Designing a nanobody against an ABM domain-containing protein

This site on an ABM domain-containing protein poses a problem of mixed chemistry. Its helices set acidic side chains among nonpolar ones, while its strands combine arginines with neutral polar and hydrophobic residues. A binder must make up for the water it displaces from each. Every structure and binding effect described here is a computed prediction, not an experimental measurement.

Target sequence: MPYTNSAASNLNHGFAVAINIVAKEGKGDAMAEILRGLIEPTMSEEGVKFFVPYRSPTDPLSFFVYELYVDEAGWEAHNNAPHFLDVVDELVSLAAHRQRIPFVPFA

Starting nanobody sequence: QVQLQESGGGLVQPGGSLRLSCAASGFTSKYDYFSWVRQAPGEGREWVSGIDSSGRLKDYADSVKGRFTIARDNVKNTLYLLMDSLKSDDTAVYYCAKSSIEFSGLVDIPGISWGQGTQVTVSS

This is the structural model for those sequences.
């Protein structure tokens, strides 16, 4: 008998991107609003499985975003999407530090 | 292996301009992120600017925003930093840097490939 549900398998496969952001002093809420506004349009993209921003409970300037795409082409499409391009310059201007790191499953 | 060669540094008066170039080999990764990082005498390295593989996402330290412009030419495999309205506190060795991780504001990232640097001196 197969033990894996299709929903769980879907979430465990693809092209993942981890994003760490520390907003500039006084800019935490502005960063949160940008990230919140990206959720619905990003989840509507054909190549996106998952897009979830998190805010640290111990540092309100610190954010983590988990993104899961069908494949690398899904991530490329997201990086060229109008809703992302409309806000990306503001997002980077509000950040004191950020990293964006791609990952693939290894097991 | 990536090899990075900076050029275009020199002595310039305050208010002047310089264009730095960095010739890069190994532009094969779709994730290659390029940066300019500077180090003033007696100080740590400071991230100045970064640009993604497409050349569309450009980012700048607050200290240089509005005065410096980063660009890349994927045909010539060259990274540029156009520096306008130079001030004495822009004096530093400027390094070209490449990584497979997109980053800003940090210089302690593992896996950065560094050029040898080019000196920029802003003095009257």
């Amino acid at each position: 008998m197969p033990y894996t549900n299709s929903a769980a398998s879907n979430l465990n496969h693809g092209f993942a991107v981890a994003i760490n952001i520390v907003a500039k002093e006084g800019k935490g809420d502005a960063m949160a609003e940008i990230l919140r506004g990206l959720i619905e349009p990003t989840m509507s993209e054909e190549g996106v499985k998952f897009f979830v921003p998190y805010r640290s409970p111990t540092d309100p300037l610190s954010f983590f975003v988990y993104e899961l795409y069908v494949d690398e082409a899904g991530w490329e499409a997201h990086n060229n999407a109008p809703h992302f391009l409309d806000v990306v310059d503001e997002l980077v201007s509000l950040a004191a530090h950020r990293q964006r790191i791609p990952f693939v499953p290894f097991a | 292996q990536v090899q990075l060669q900076e050029s275009g540094g020199g002595l310039v008066q305050p208010g002047g301009s310089l264009r730095l170039s960095c010739a890069a080999s190994g532009f094969t990764s779709k994730y290659d992120y390029f940066s300019w990082v500077r180090q003033a005498p007696g100080e740590g390295r400071e991230w100045v600017s970064g640009i993604d593989s497409s050349g569309r996402l450009k980012d700048y330290a607050d200290s240089v925003k509005g005065r410096f412009t980063i660009a890349r030419d994927n045909v010539k495999n060259t990274l540029y930093l156009l520096m306008d309205s130079l001030k004495s506190d822009d004096t530093a060795v400027y390094y070209c840097a490449k990584s497979s991780i997109e980053f800003s504001g940090l210089v302690d990232i593992p896996g950065i490939s560094w050029g040898q640097g080019t000196q920029v001196t802003v003095s009257s």

Numbering is sequential along each chain and follows no antibody scheme. Target residues are marked as such, and all others belong to the nanobody. Each design is made from and compared with the parent, the best design so far.

1. Problem: What does K30Y do in CDR1? Solution: The predicted effect is neutral, and the starting nanobody remains the parent. K30 lies against target E72 and forms a salt bridge with it, whereas tyrosine rests on target E76. The new contact may roughly repay the lost one, or neither may matter much.

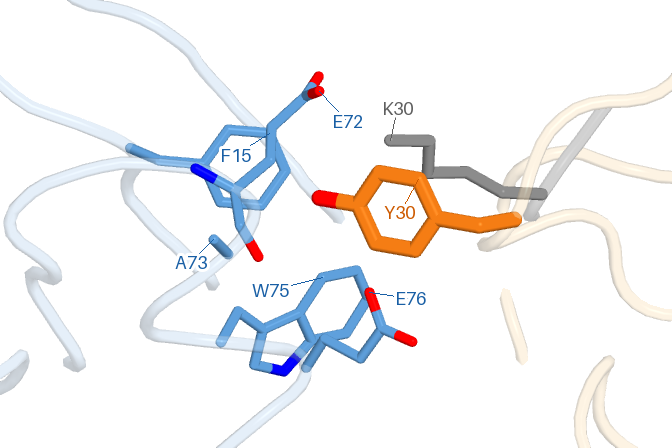
K30Y is shown near target F15, E72, W75 and E76, with the old side chain gray, the new one orange and target residues blue. Only one of the repeated predictions is pictured each time, with dashes for its possible hydrogen bonds; the description keeps to bonds found in a majority of the models.

2. Problem: How does Y31F/D52R, spanning CDR1 and CDR2, fare? Solution: Its predicted effect is positive, making it the new parent. F31 keeps tyrosine's contacts with target F15, E72 and P102, but loses target W75 and the hydrogen bond to target E72. Where D52 has no stable partner, R52 reaches target W75, despite lying near the like charge of target R100. Elsewhere, framework D62 gains a hydrogen bond to target S93, R56 loses one to target N80, and K65 no longer sits near the like-charged target K24. Neither mutation can be credited alone.

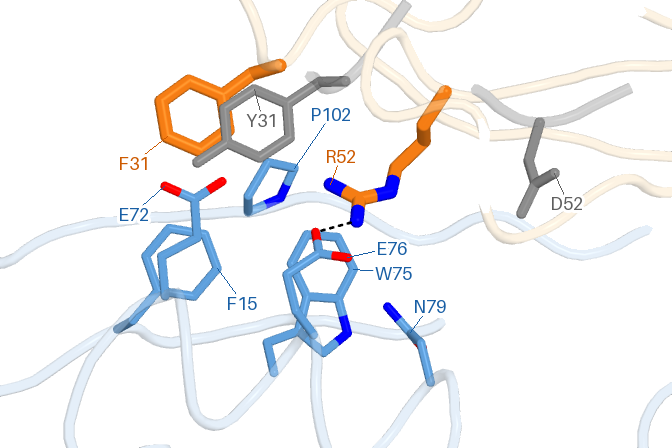
Y31F/D52R is shown with target F15, E72, W75, E76, N79 and P102.

3. Problem: What follows from L57E in CDR2? Solution: The predicted effect is negative, so the parent stays. L57 touches target F84, while the variant cannot be placed reliably on the target. A plausible reason is the cost of stripping water from a carboxylate beside a nonpolar ring.

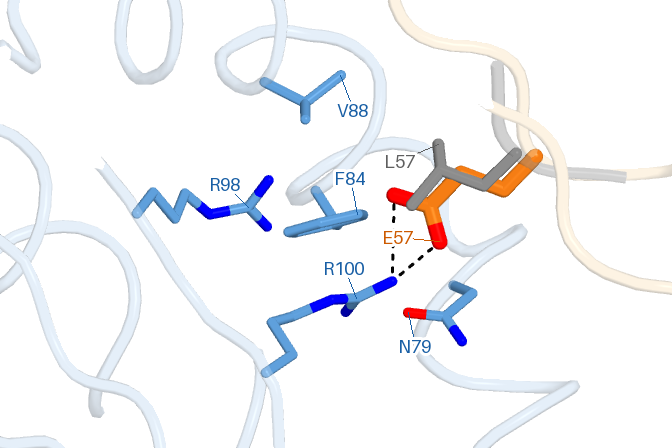
L57E is shown with target N79, F84, V88, R98 and R100.

4. Problem: What happens with R52N/I101L, in CDR2 and CDR3? Solution: The pair has a negative predicted effect and is dropped. The shorter N52 loses target W75, and L101 holds target I101 but lets go of target Q99. D62 also parts from target S93. Reduced packing at either mutated position could be responsible.

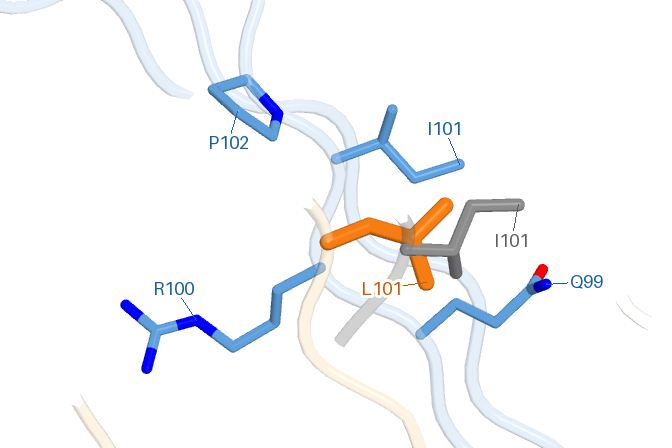
I101L is shown with target Q99, R100, I101 and P102.

5. Problem: How does D59M in CDR2 compare with the parent? Solution: The predicted effect is strongly positive, and M59 is carried forward. Aspartate only grazes target V92 and R98, whereas methionine settles against target V88 and V92. L57 also gains contact with target N79, and L106 forms a backbone hydrogen bond with target A96. A flexible nonpolar chain probably suits these helical valines far better than a charge does.

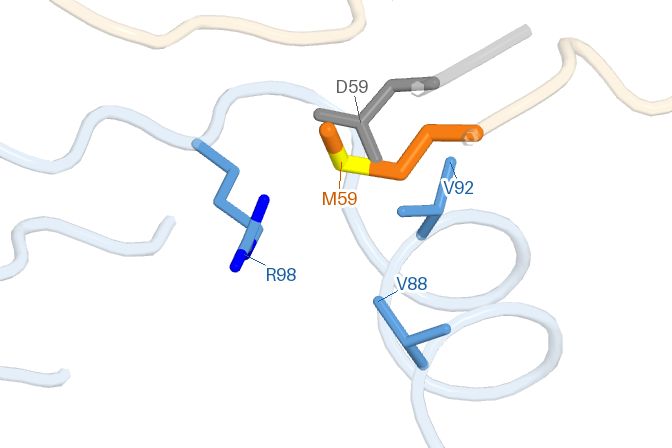
D59M is shown with target V88, V92 and R98.

6. Problem: What does S104L do in CDR3? Solution: Its predicted effect is negative, and serine stays. Both residues touch target V92 and pair with the backbone of target R98, and leucine adds packing against target H97 and R98. However, M59 loses target V88, L57 loses target N79, and L106 loses its bond to target A96. The extra bulk seems to gain local contact at the expense of the wider fit.

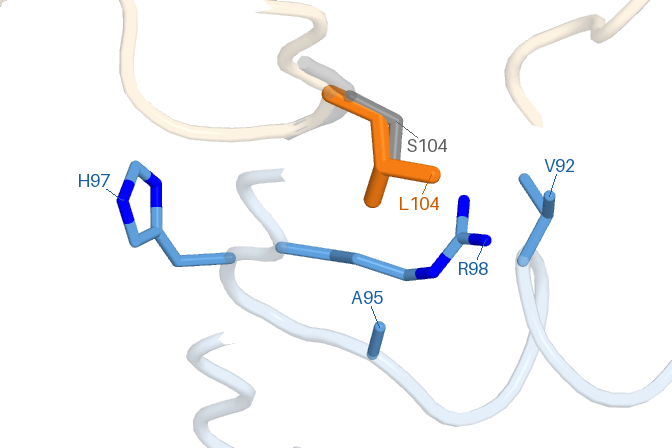
S104L is shown with target V92, A95, H97 and R98.

7. Problem: What comes of R56N in CDR2? Solution: The predicted effect is negligible, leaving the parent in place. Both side chains lie against target N80, and asparagine adds a hydrogen bond to it. That bond may only replace those the amides would otherwise make with water.

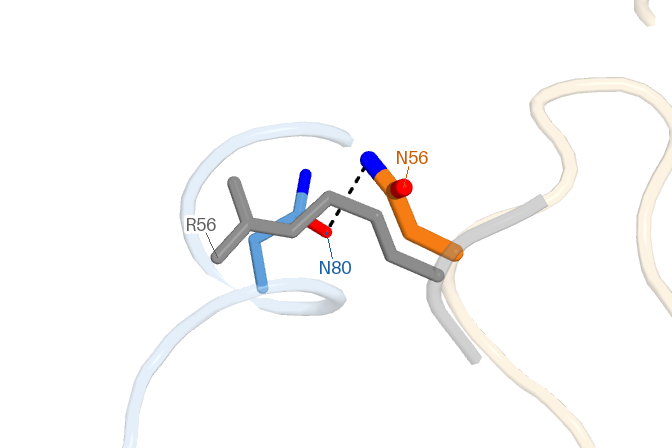
R56N is shown beside target N80.

8. Problem: How does S54T in CDR2 fare? Solution: It is neutral in predicted effect and is not kept. Serine and threonine each hydrogen-bond to target E76, so the added methyl group apparently contributes little.

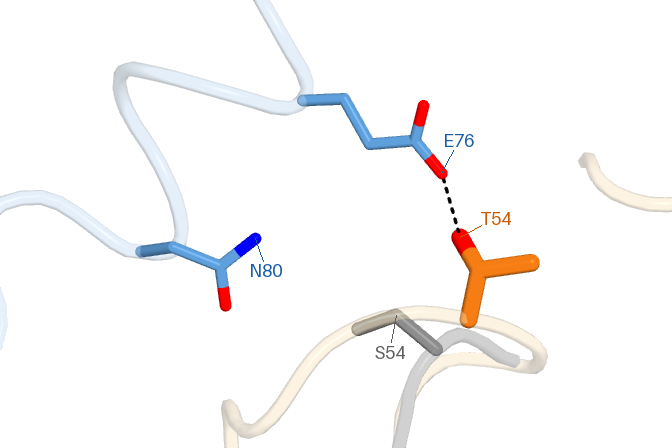
S54T is shown with target E76 and N80.

9. Problem: What follows from F103V in CDR3? Solution: The predicted effect is strongly negative, so F103 remains. Phenylalanine merely brushes target R98 and Q99, and valine is similarly marginal. L57 loses target N79 and I109 loses target Q99, but R52 gains a salt bridge to target E76 and K65 a hydrogen bond to the backbone of target D89. These exchanges do not explain so large an effect. The ring may support the shape of CDR3.

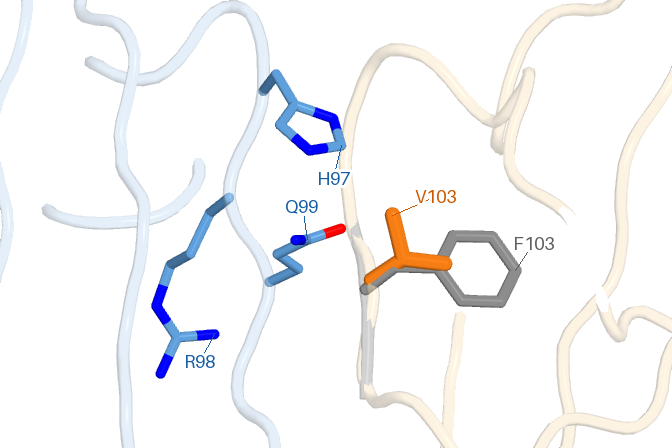
F103V is shown with target H97, R98 and Q99.

10. Problem: What does K30R/F31Y do in CDR1? Solution: Together the mutations have a neutral predicted effect, and the parent stands. Arginine preserves lysine's salt bridge with target E72. Tyrosine, like phenylalanine, contacts target F15 and E72, and it adds a hydrogen bond to the latter. The similar chemistry probably accounts for the tie, though opposing effects could cancel.

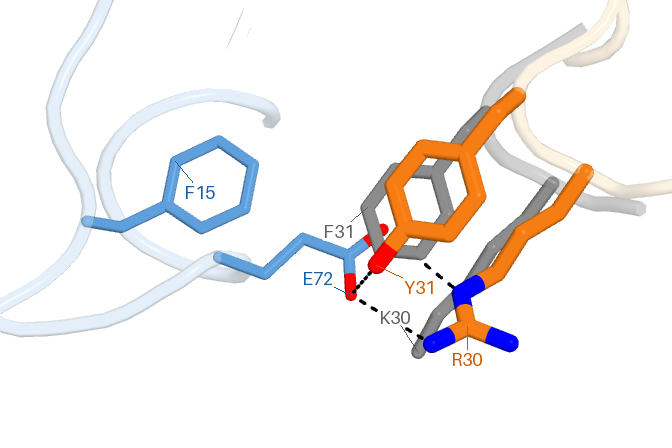
K30R/F31Y is shown with target F15 and E72.

11. Problem: What happens with F31L in CDR1? Solution: The predicted effect is positive, and this design becomes the parent. Leucine retains target F15 and E72 and also meets target W75. Its smaller, branched side chain appears to fit between the target's aromatic residues better than a flat ring does.

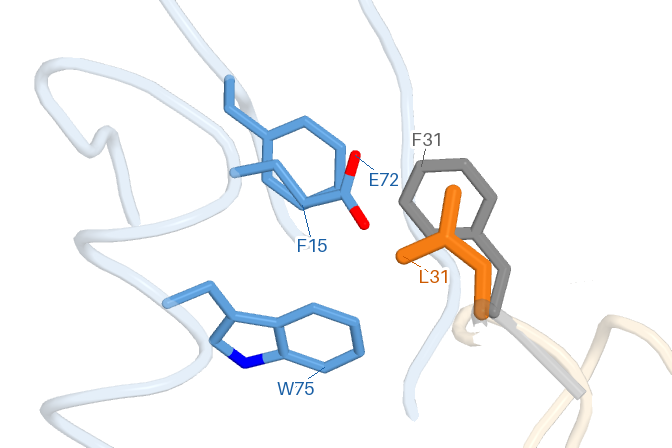
F31L is shown with target F15, E72 and W75.

12. Problem: How does G105V in CDR3 compare? Solution: A large negative predicted effect keeps glycine in place. Valine presses against target A96, which glycine hardly reaches, but L106 loses its backbone hydrogen bond to that residue and I109 loses target Q99. The loop may need glycine's small size or backbone freedom to lie along the strand.

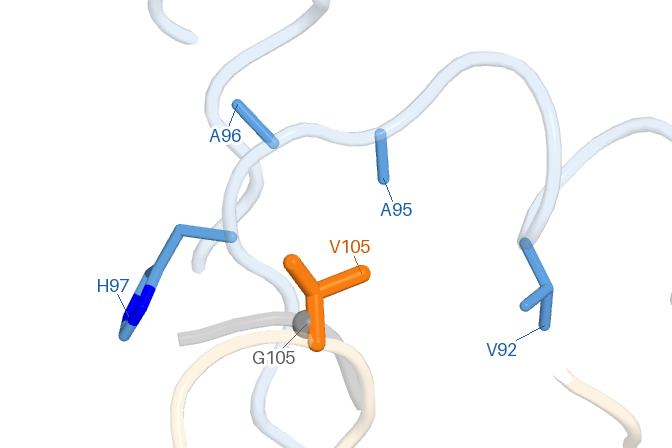
G105V is shown with target V92, A95, A96 and H97.

13. Problem: What comes of L31H/S54L, in CDR1 and CDR2? Solution: The predicted effect is negative, and neither mutation is kept. Histidine hydrogen-bonds to target E72 and E76 but gives up leucine's contacts with target F15 and W75. S54 only skims target E76 and N80, and L54 finds no lasting partner. S53 gains a hydrogen bond to target E76, while L57 loses target L85. The polar gains probably fail to repay the lost nonpolar packing, although either mutation could contribute.

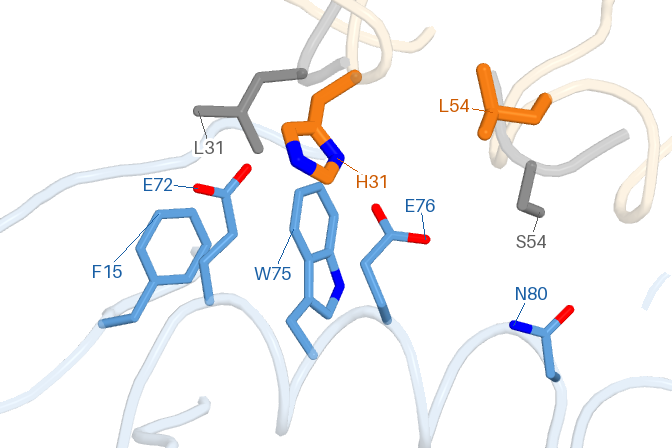
L31H/S54L is shown with target F15, E72, W75, E76 and N80.

14. Problem: How does M59N/S104D, in CDR2 and CDR3, fare? Solution: Its predicted effect is strongly negative, so the parent is retained. N59 keeps target V92 and hydrogen-bonds to target R98, but loses target V88. D104 preserves the backbone bond to target R98 and adds a salt bridge to it. Meanwhile L57 leaves target L85 and V88, and R56 leaves target N80. Weaker packing along the helix seems to outweigh the new polar bonds, with each mutation's share unknown.

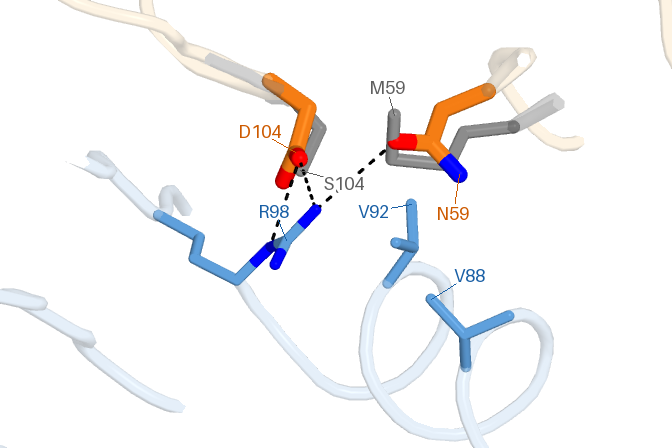
M59N/S104D is shown with target V88, V92 and R98.

15. Problem: What does E102W/S104L do in CDR3? Solution: The predicted effect is large and negative, and the pair is discarded. In the parent, E102 forms salt bridges with target R98 and R100, while the backbones of E102 and S104 pair with that strand. The variant has no dependable modelled placement. Tryptophan removes the complementary charge and adds bulk, a likely cost, but S104L is already unfavorable alone in design 6.

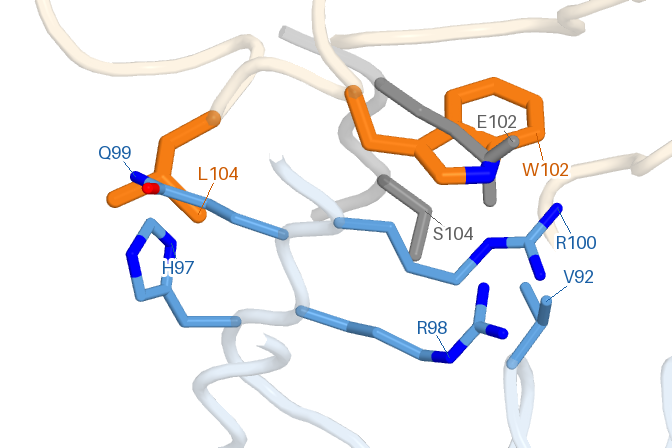
E102W/S104L is overlaid on the parent's pose, with target V92, H97, R98, Q99 and R100.

16. Problem: What follows from I101E in CDR3? Solution: This mutation has a negative predicted effect, so isoleucine stays. Isoleucine rests against target Q99 and I101. Glutamate still touches target I101 and hydrogen-bonds to target Q99, while framework K65 loses target D89. Placing a charge against a nonpolar side chain may cost more than the bond returns.

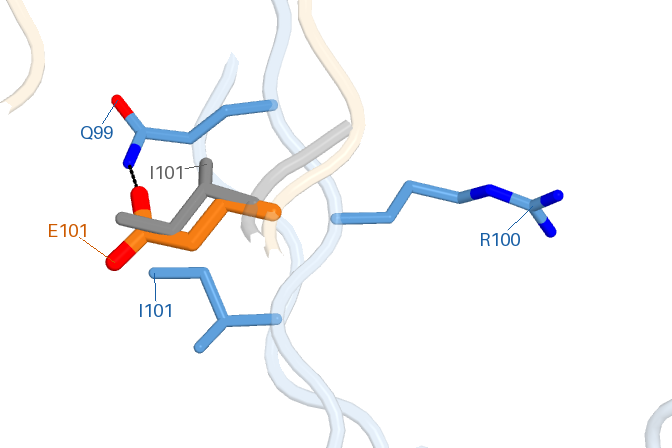
I101E is shown with target Q99, R100 and I101.

17. Problem: How does L31Y in CDR1 compare? Solution: The predicted effect is negative, and leucine remains. Tyrosine keeps target F15 and E72 and hydrogen-bonds to the latter, but misses target W75. I109 also loses target Q99. Together with design 11, this suggests that in this background reaching the tryptophan is worth more than the added bond.

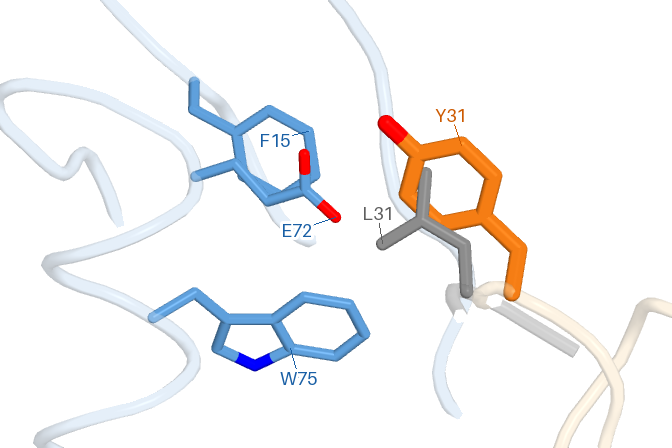
L31Y is shown with target F15, E72 and W75.

18. Problem: What happens with R56I in CDR2? Solution: There is no clear predicted effect, and the parent is unchanged. Isoleucine keeps arginine's contact with target N80 and adds target L85. Since arginine, asparagine and isoleucine fare alike, this position appears tolerant.

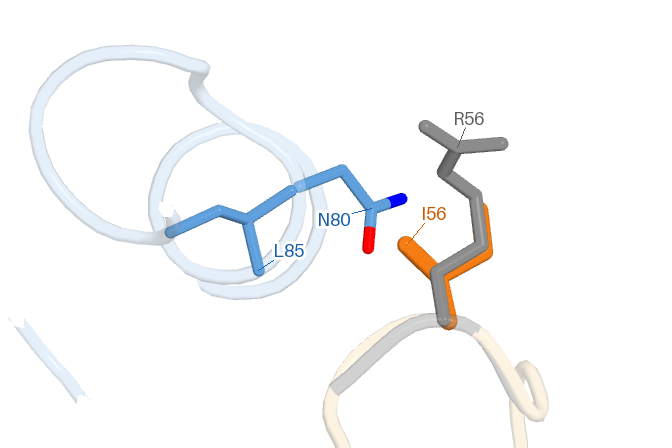
R56I is shown with target N80 and L85.

19. Problem: What comes of E102K/G105T in CDR3? Solution: The predicted effect is strongly negative, and the parent stays. No reliable complex emerges, so the explanation rests on the parent's contacts. Lysine would face target R98 and R100 with a like charge where glutamate forms salt bridges. Threonine would put a branched side chain near target A96, as valine does in design 12. Either could disrupt the strand pairing.

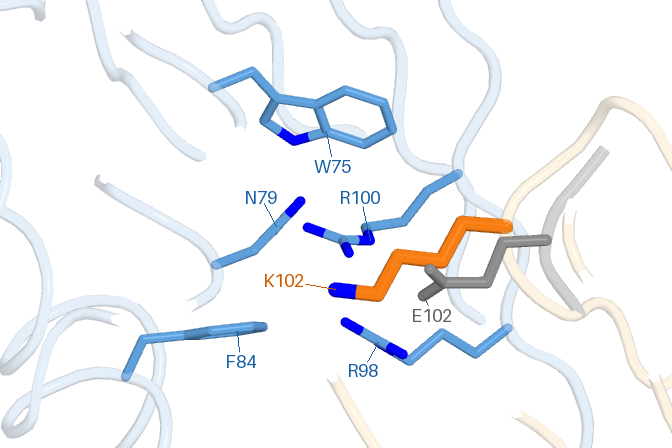
E102K is overlaid on the parent's pose, with target W75, N79, F84, R98 and R100.

The best overall is design 11, which carries Y31L/D52R/D59M. Its predicted effect relative to the start is strongly positive, and its interface is modelled with confidence.

Final sequence: QVQLQESGGGLVQPGGSLRLSCAASGFTSKLDYFSWVRQAPGEGREWVSGIRSSGRLKMYADSVKGRFTIARDNVKNTLYLLMDSLKSDDTAVYYCAKSSIEFSGLVDIPGISWGQGTQVTVSS

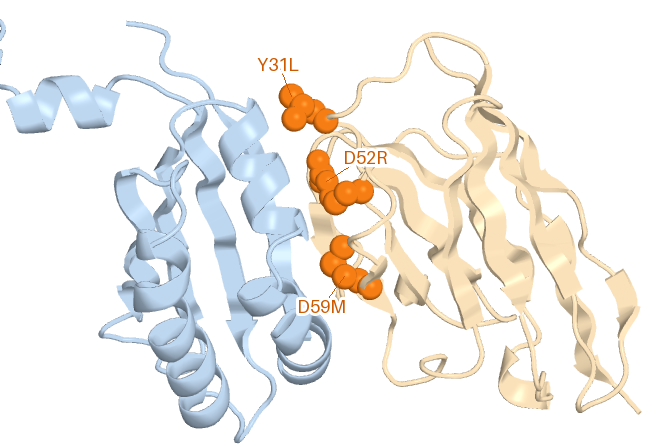
The final complex is shown with the target pale blue, the nanobody pale orange and the side chains of Y31L/D52R/D59M as orange spheres.

Against this target, the predictions favor nonpolar packing on the helices and close backbone pairing along the strand. M59 covers target V88 and V92, L57 meets target N79, F84, L85 and V88, and L31 fits against target F15 and W75. R52 also reaches that tryptophan, though its contribution is never isolated. In CDR3, the backbones of E102, S104 and L106 pair with target R100, R98 and A96. The favored loop has nonpolar I101, acidic E102 facing the target's arginines, aromatic F103, and small residues at 104 and 105.

Positions 30, 54 and 56 tolerate the single mutations tried. The predictions argue against acidic residues at 57, 59 or 101, against added bulk at 104 or 105, and against trading well-fitted nonpolar contacts for extra hydrogen bonds or salt bridges.